Client: Which surface of the target does this binder cover?

Consultant: Mostly the strands near both ends of the chain, plus a short aromatic stretch between them. The target is a bacterial Ig-like domain-containing protein from Domibacillus aminovorans, and the design is a 78-residue minibinder. Structures and binding outcomes alike are computed, not measured.

Client: The target sequence is: MQNQALLFKNESDTELIYGLRFSIQKKIEGVWFDYPLKNPLFTDEGHCLYPHKVESQTISLNNDLTEYELTAGEYRIVKSFSDYYIAAPFEIIE

The starting binder is: MELPKAPELEYEDGELELIFAYKSHLKKLREVIEKNENLSLEERRKAVLELVEKLAKEHKGKVTVAFYPVLKKKKKKQ

This is the structural model for those sequences.
Amino acid sequence: MQNQALLFKNESDTELIYGLRFSIQKKIEGVWFDYPLKNPLFTDEGHCLYPHKVESQTISLNNDLTEYELTAGEYRIVKSFSDYYIAAPFEIIE
Amino acid sequence: MELPKAPELEYEDGELELIFAYKSHLKKLREVIEKNENLSLEERRKAVLELVEKLAKEHKGKVTVAFYPVLKKKKKKQ
Repeated sequence: MQNQALLFKNESDTELIYGLRFSIQKKIEGVWFDYPLKNPLFTDEGHCLYPHKVESQTISLNNDLTEYELTAGEYRIVKSFSDYYIAAPFEIIE
Repeated sequence: MELPKAPELEYEDGELELIFAYKSHLKKLREVIEKNENLSLEERRKAVLELVEKLAKEHKGKVTVAFYPVLKKKKKKQ
């Protein structure tokens, strides 16, 4: 099974702080809904994303990740960095 | 089932980039980003998008990765 990952770059001149926590959302009939994780527990660690640095975090999409099945549709990963959170969209196809 | 509606995201360009991709593609994606560090953000995004499209043609998987300007919402209160 091939894993996925987030790849993120700090385009600012200030350092950003992030942890391992993320969430998933699904777009249903044009509206975004929280798509709960089965086990929303994350190791309590902090990381610093220094200005202009690129870093990554592995996220494996599998049937054990989310409370409900990851069926075909539009989704996004949502992740926090300091005062921000951002989203990376993706699609699951048959 | 009843899913909670997510809050709307306010778009704010230029502070942070986020891509969700197959792990096997990260090295090439990182290299394009770093190689083009001295270009404008728009030009760097174009280079990354070209690579994403090439990788999507070469890799057939259930997860289709789209590269878009990242949607951002600050945690600040309204």

My replacements are all in the binder, and the partners they touch are target residues. Each candidate is compared with the parent sequence, the best design so far.

How does binding shift, if at all, with L16F, L26Y and K73E? Leu16 touches the target's Leu16, Phe81 and Ile86, Leu26 touches Ala5 and Leu7, and Lys73 touches Tyr85.

Consultant: Predicted binding shifts sharply downward. Phe16 and Glu73 keep their partners, while Tyr26 trades Ala5 for a hydrogen bond to Ser56. Binder Ile19 loses its packing on Leu7, so the added bulk may disturb the neighbouring strand.

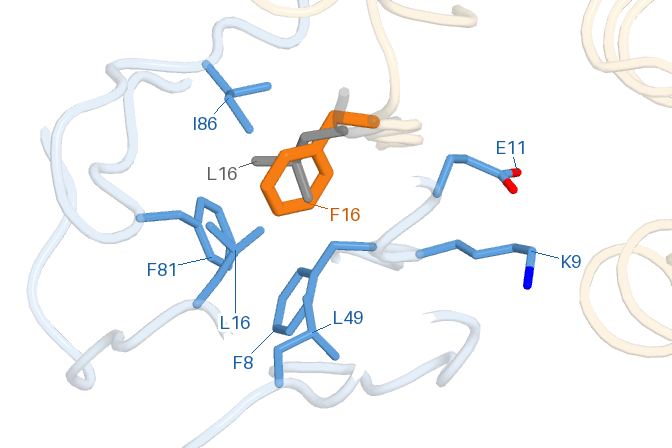
L16F near target Leu16, Phe81 and Ile86, with the old side chain gray, the new one orange and target residues blue. In every panel, a dashed line is a polar contact in that particular model; the text counts only contacts that most of the models share.

Client: State how L18F, L26E and E37M alter the interaction. Leu18 sits against Leu6, Phe8 and Ile86 through Ala88, Leu26 lies on Ala5 and Leu7, and Glu37 grazes Lys9 and His52.

Consultant: The modelled interaction is diminished. Phe18 leaves Leu6 and Phe8 and reaches Pro89, Glu26 hydrogen-bonds to Ser56, and Met37 rests on Lys9 and His52. Binder Ile19 again loses its packing on Leu7, but no single cause stands out.

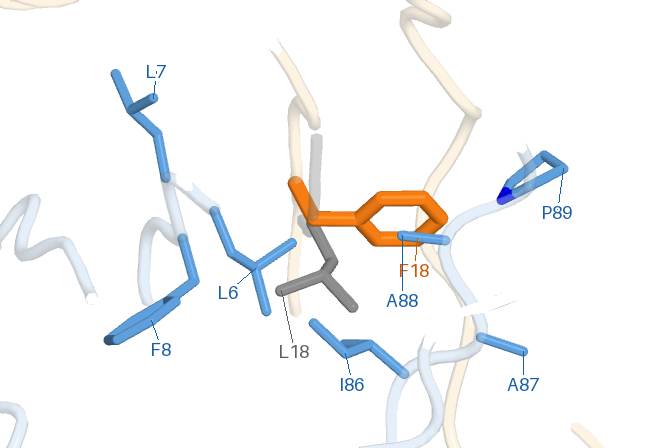
L18F among target Leu6, Phe8, Ile86 and Pro89.

Client: Is complex formation favoured or disfavoured by L29Y, R30V and Y68R? Leu29 brushes Leu7, Arg30 hydrogen-bonds to Val54's backbone, and Tyr68 lies on Pro89.

Consultant: Strongly disfavoured, by prediction. No reliable bound arrangement emerges, so there are no new contacts to explain why.

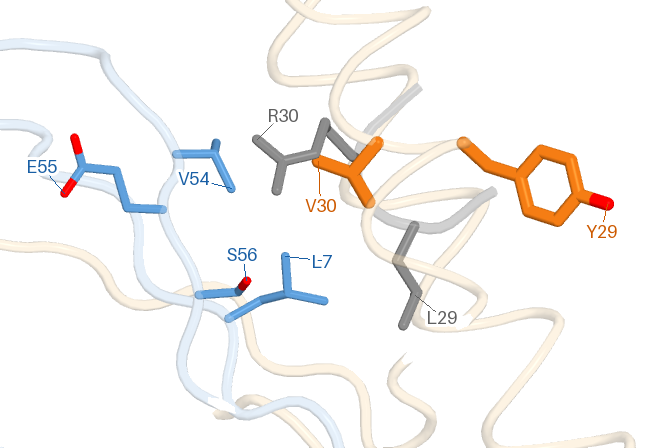
R30V and L29Y near target Leu7 and Val54.

Client: Does binding shift with L18A, R30L and K74E? Leu18 occupies its hydrophobic patch, Arg30 holds Val54, and Lys74 touches Tyr84.

Consultant: Predicted binding hardly shifts. Ala18 keeps Phe8 and Ile86, Leu30 meets Leu7 and Val54, and Glu74 moves to Tyr85. The full leucine at 18 and the hydrogen bond from Arg30 both seem dispensable.

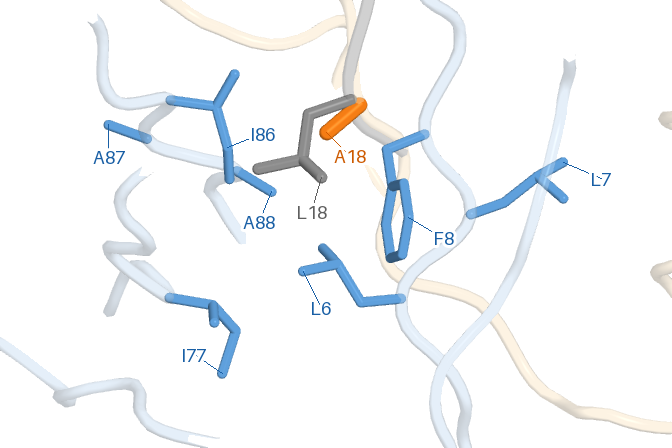
L18A near target Leu6, Phe8 and Ile86.

Client: How do E37D, K72L and K74R alter the interaction? Glu37 only skims Lys9 and His52, Lys72 lies on Ile86, and Lys74 on Tyr84.

Consultant: They leave the computed interaction essentially unaltered. Asp37 forms a salt bridge with Lys9, Leu72 makes a backbone hydrogen bond with Tyr85, and Arg74 leans on that tyrosine. Binder Leu9 loses Arg76, so gains and losses may cancel.

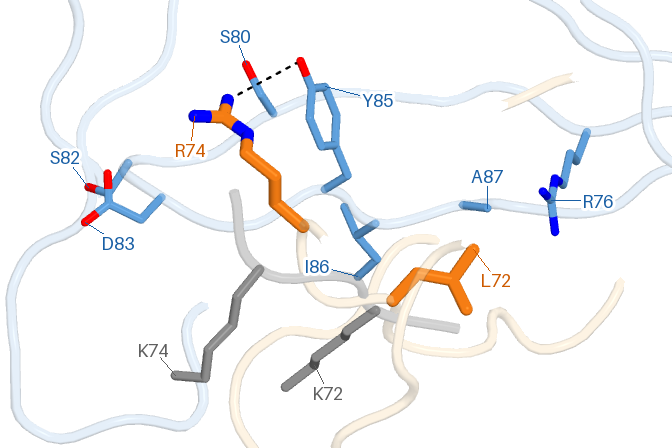
K72L and K74R near target Tyr85 and Ile86.

Client: Do K5V, L18G and L29I favour or disfavour the complex? Lys5 touches Val31 and Phe33, Leu18 spans its patch, and Leu29 brushes Leu7.

Consultant: Neither; predicted formation is about the same. Val5 keeps both partners and Ile29 settles on Leu7. Gly18 makes only glancing contact, suggesting again that this side chain contributes less than its position implies.

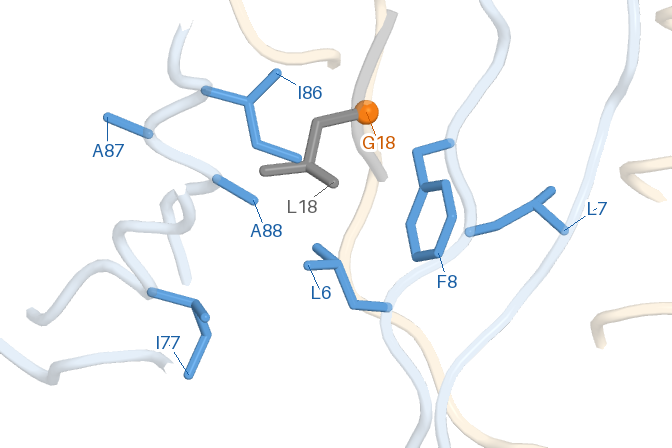
L18G near target Phe8, Ile86 and Ala88.

Client: Which way, if any, does binding shift with E12S, L16H and L71F? Glu12 has no steady partner, Leu16 meets target Leu16, Phe81 and Ile86, and Leu71 skims Tyr85 through Ala87.

Consultant: Downward, in the prediction. Ser12 stays free and Phe71 makes little contact. His16 leaves Phe81, reaches Asn10 and Ser12, and hydrogen-bonds to Glu11's backbone. A polar ring may suit this greasy spot poorly.

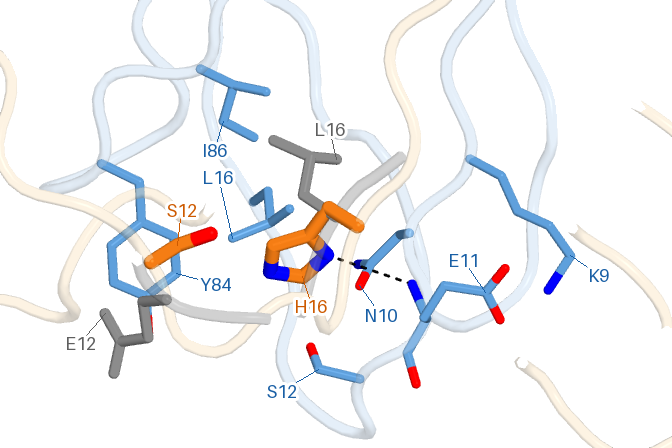
L16H and E12S, with target Asn10, Glu11, Ser12 and Leu16.

Client: State what E37I, R44F and V63I do to the interaction. Glu37 grazes Lys9 and His52, Arg44 salt-bridges Glu11 while lying near Lys9, and Val63 touches Leu61 and Phe90.

Consultant: The predicted interaction is greatly diminished. Ile37 and Phe44 both lie on Lys9, and Ile63 loses Phe90. Nonpolar groups now border charged target residues and the salt bridge is gone, a plausible cost.

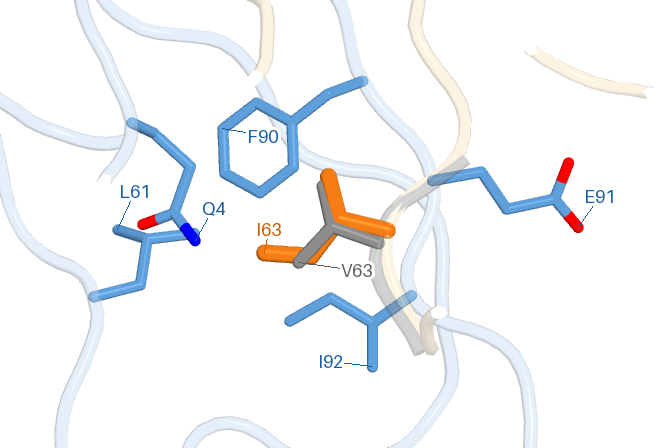
V63I near target Leu61 and Phe90.

Client: Is formation favoured or disfavoured by L18F, R30S and R44Q? Leu18 covers its patch, Arg30 holds Val54, and Arg44 pairs with Glu11.

Consultant: Disfavoured, as modelled. This time Phe18 keeps its partners and adds Lys79 and Phe81, but Ser30 and Gln44 scarcely reach the target. Losing the arginines, particularly the bridge to Glu11, is the likelier cause.

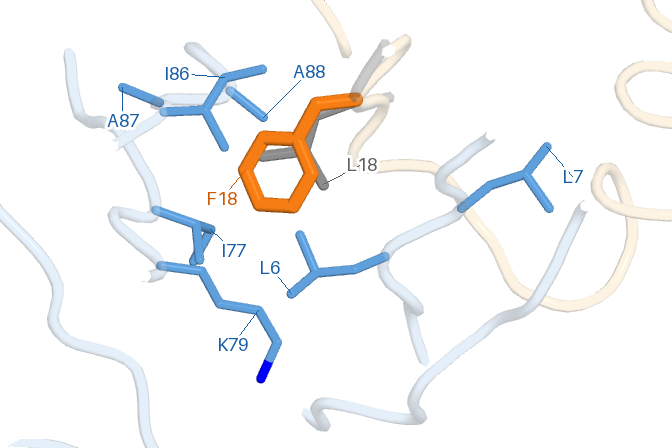
L18F among target Leu6, Lys79, Ile86 and Ala88.

Client: Is there a shift with K23E, V70N and K74F? Lys23 hydrogen-bonds to Asn3 and Thr58, Val70 skims Ile86 and Ala87, and Lys74 touches Tyr84.

Consultant: No real shift is predicted. Glu23 keeps both bonds despite the reversed charge, Asn70 remains peripheral, and Phe74 lies on Tyr85. The bond to Asn3 joins backbones, which may help explain the tolerance.

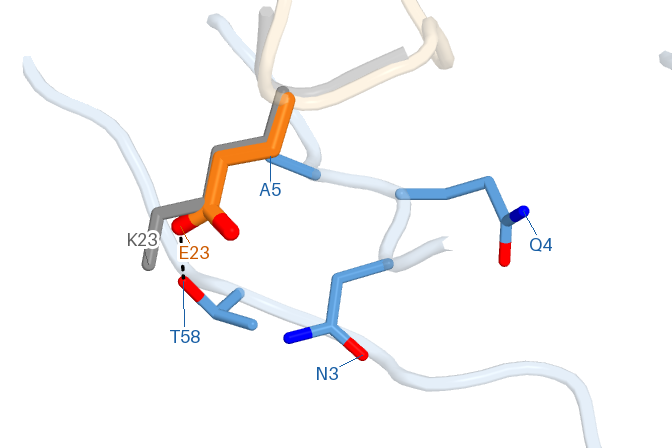
K23E near target Asn3 and Thr58.

Client: How is the interaction altered by A6R, E17R and V70I? Ala6 nestles against Gln25, Trp32 and Phe33, Glu17 pairs its backbone with Lys9 beside the like-charged Glu11, and Val70 skims Ile86 and Ala87.

Consultant: It is greatly diminished in the model, which finds no dependable complex. Arg6 might crowd a snug site, or Arg17 might repel Lys9, but both are guesses.

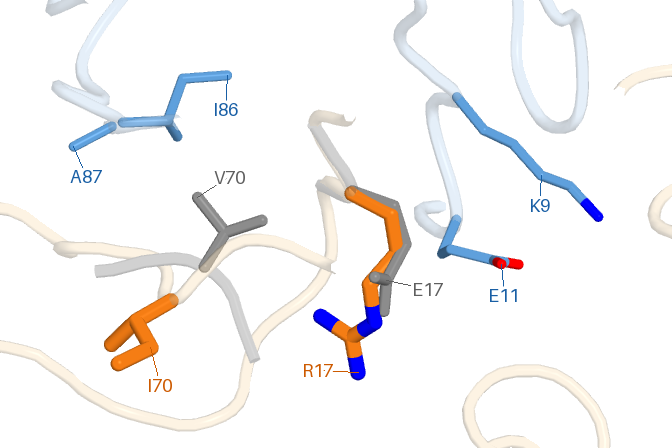
E17R and V70I, with target Lys9, Glu11, Ile86 and Ala87.

Client: Do L16P, E17Y and Y22P favour or disfavour formation? Leu16 touches target Leu16, Phe81 and Ile86, Glu17 adjoins Lys9 and Glu11, and Tyr22 covers Gln2 and Gln4.

Consultant: Neither, by prediction. Pro16 swaps Phe81 for Tyr84, and Tyr17 keeps the backbone bond while lying across Lys9 and Glu11. Pro22 retains little contact and binder Val63 loses its partners, perhaps offsetting relief of the charge repulsion.

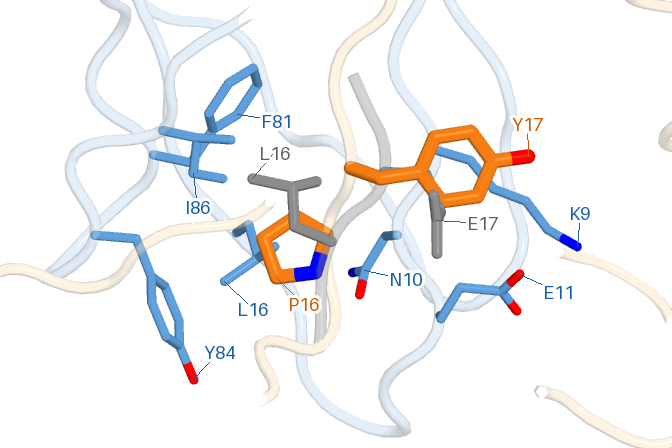
L16P and E17Y, with target Lys9, Glu11, Leu16 and Tyr84.

Client: How does binding shift with G14K, L16P and S24E? Gly14 brushes Glu11, Leu16 has those same hydrophobic partners, and Ser24 has no steady contact.

Consultant: Predicted binding shifts downward. Pro16 keeps its partners, and neither Lys14 nor Glu24 finds one. Binder Glu15 loses its backbone bond to Glu11, and binder Lys23 its bond to Thr58. Replacing the flexible glycine beside a new proline may strain the loop.

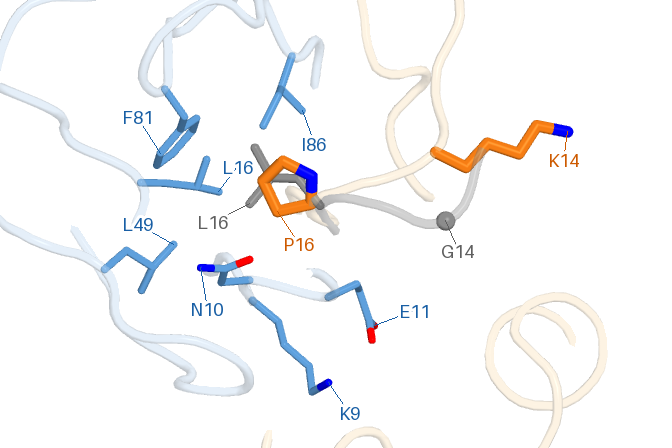
L16P and G14K near target Glu11, Leu16 and Phe81.

Client: State how E15R, L18F and K62R alter the interaction. Glu15 hydrogen-bonds to Glu11, Ser12 and Tyr84, Leu18 occupies its patch, and Lys62 pairs its backbone with Ile93.

Consultant: The computed interaction is much the same. Arg15 keeps Glu11 and Tyr84, Phe18 adds Lys79 and Phe81, and Arg62 adds Ile92 and Leu70's backbone. The extra contact brings no evident benefit, but phenylalanine can apparently fit at 18.

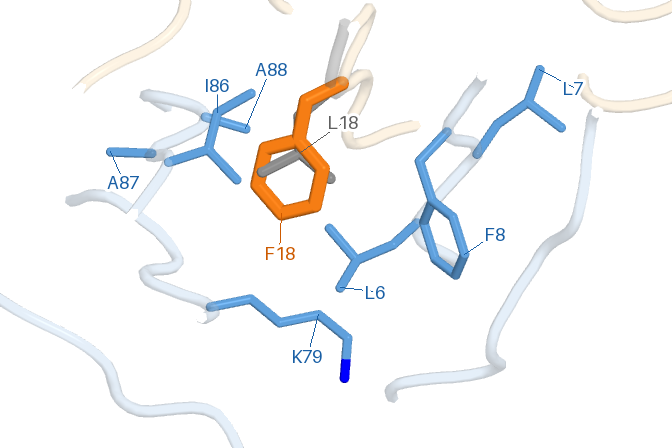
L18F near target Phe8, Lys79 and Ile86.

Client: Is the complex favoured or disfavoured by P4E, E17Y and L41K? Pro4 rests on Asp34 and bonds to its backbone, Glu17 adjoins Lys9 and Glu11, and Leu41 touches Glu11.

Consultant: Favoured, according to the prediction, so all three replacements enter the parent sequence. Glu4 keeps the backbone bond, Tyr17 lies across Lys9 and Glu11, and Lys41 contacts Glu11. Removing an acid and adding a base beside that glutamate probably helps, though E17Y earlier brought no net gain with different companions.

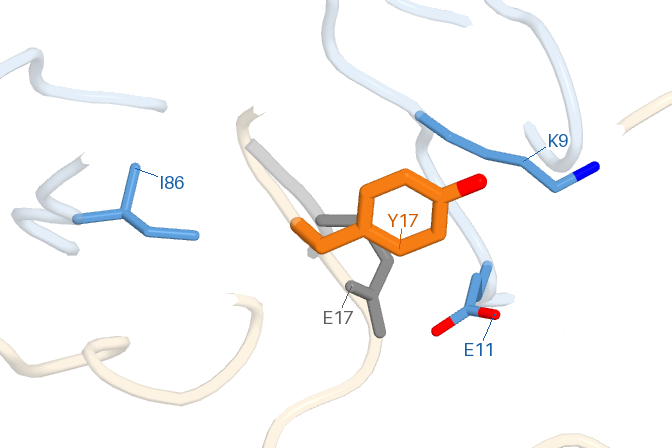
E17Y near target Lys9 and Glu11.

Client: From this new parent sequence, does binding shift with E12D, S24R and K74F? Glu12 is free, Ser24 grazes Gln2, and Lys74 grazes Asp83 and Tyr84.

Consultant: The prediction shows no appreciable shift. Asp12 brushes Tyr84, Arg24 brushes Asn3, and Phe74 lies on Tyr85. These rim positions probably matter little.

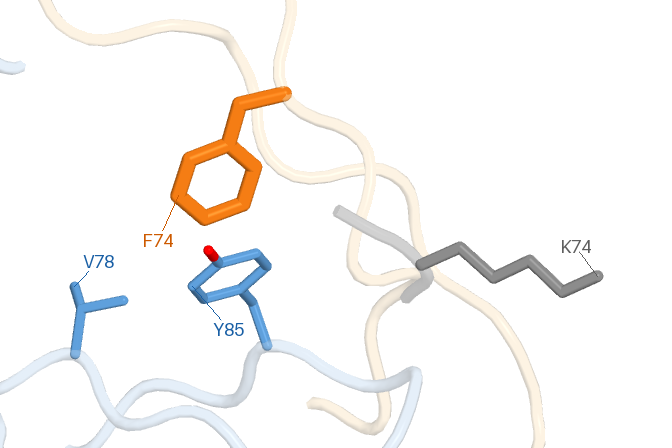
K74F near target Val78 and Tyr85, with the old binder laid onto the new pose.

Client: How do E15P, A66S and Y68T alter the interaction? Glu15 bonds to the backbones of Glu11 and Ser12, Ala66 skims Pro89 and Phe90, and Tyr68 lies on Pro89.

Consultant: The predicted interaction is enhanced, and all three join the parent sequence. Pro15 keeps the Glu11 bond and meets target Leu16 and Tyr84. Ser66 hydrogen-bonds to Pro89's backbone, and Thr68 to Ala87's while touching Ile86. Small hydroxyl side chains may satisfy exposed backbone groups, while proline removes another acid near Glu11. Their separate contributions are unknown.

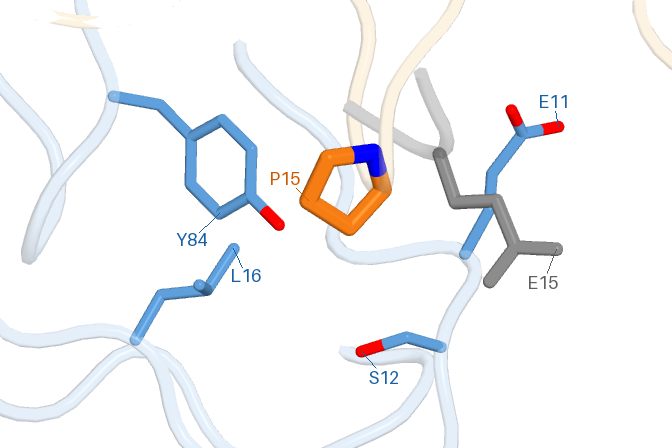
E15P with target Glu11, Ser12, Leu16 and Tyr84.

Client: Is formation favoured or disfavoured by L18T, S24E and L26E? Leu18 now touches Leu6, Phe8, Ile86 and Ala88, Ser24 grazes Gln2, and Leu26 covers Ala5 and Leu7.

Consultant: Neither; modelled formation barely changes. Thr18 keeps Phe8 and Ile86, Glu24 hydrogen-bonds to Gln2, and Glu26 to Ser56. Those bonds may compensate for thinner hydrophobic packing.

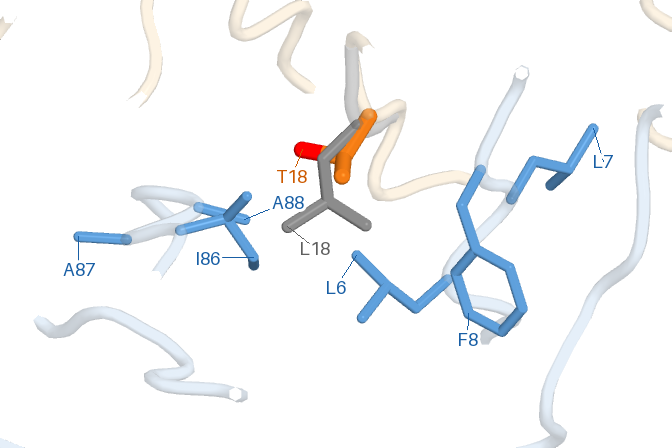
L18T near target Phe8 and Ile86.

Client: How does binding shift with L18Q, F20P and R44Y? Leu18 sits as before, Phe20 lies among Gln4, Ala5, Leu6, Ile59, Leu61, Ile77 and Phe90, and Arg44 bridges to Glu11.

Consultant: Predicted binding falls steeply. Gln18 keeps only Ile86 and Ala88, and Pro20 has no steady contact. Tyr44 touches Lys9 and hydrogen-bonds to Glu11 without a salt bridge. Emptying the hydrophobic pocket is probably costly, and every candidate replacing Arg44 fares worse.

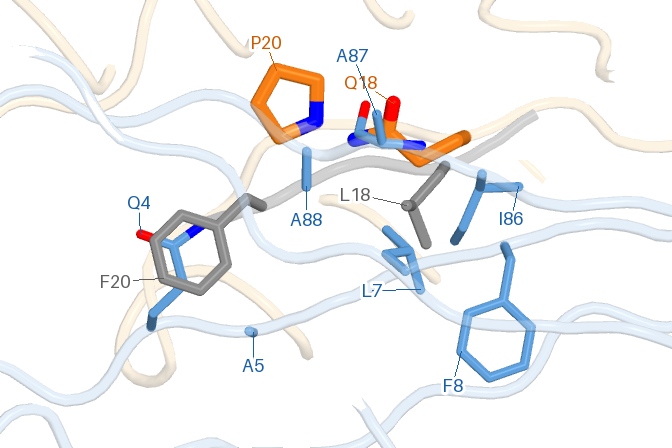
L18Q and F20P, with target Gln4, Ala5, Phe8 and Ile86.

Client: Which design comes out best?

Consultant: The one carrying P4E, E15P, E17Y, L41K, A66S and Y68T. Its modelled interface is confident, and it is predicted to bind far better than the start.

Its sequence is: MELEKAPELEYEDGPLYLIFAYKSHLKKLREVIEKNENLSKEERRKAVLELVEKLAKEHKGKVTVSFTPVLKKKKKKQ

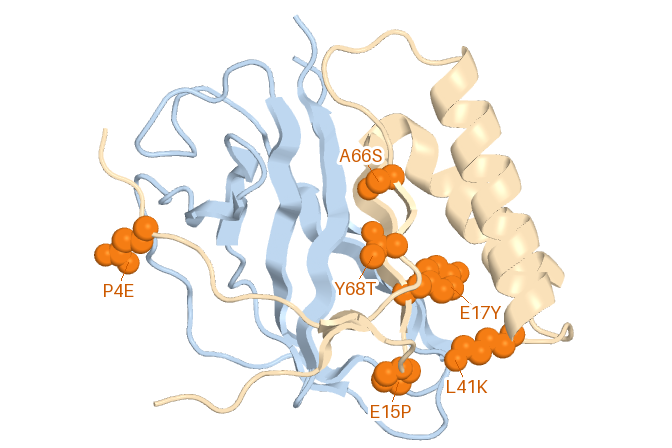
The final complex, with the target pale blue, the binder pale orange and the changed side chains as orange spheres.

Client: So what does this target want from a binder?

Consultant: The predictions favor a strand, binder residues 17 to 21, paired with the backbone of target Ala5, Leu7 and Lys9, with binder Phe20 filling the hydrophobic pocket. Near target Glu11, they favor Arg44, Lys41 and uncharged residues at 15 and 17. Along target Ala87 to Pro89, they favor small hydroxyl side chains at 66 and 68. Each of those gains arises in combination. Keeping Ala6 small against target Trp32 and Phe33 also looks prudent.

Binder position 18 accepts anything from glycine to phenylalanine in at least some contexts, and 74 is similarly forgiving. The predictions argue against proline at 20 and giving up Arg44. More tentatively, they argue against aromatic rings at 16, tyrosine at 26 or 29, and arginine at 6, 17 or 68.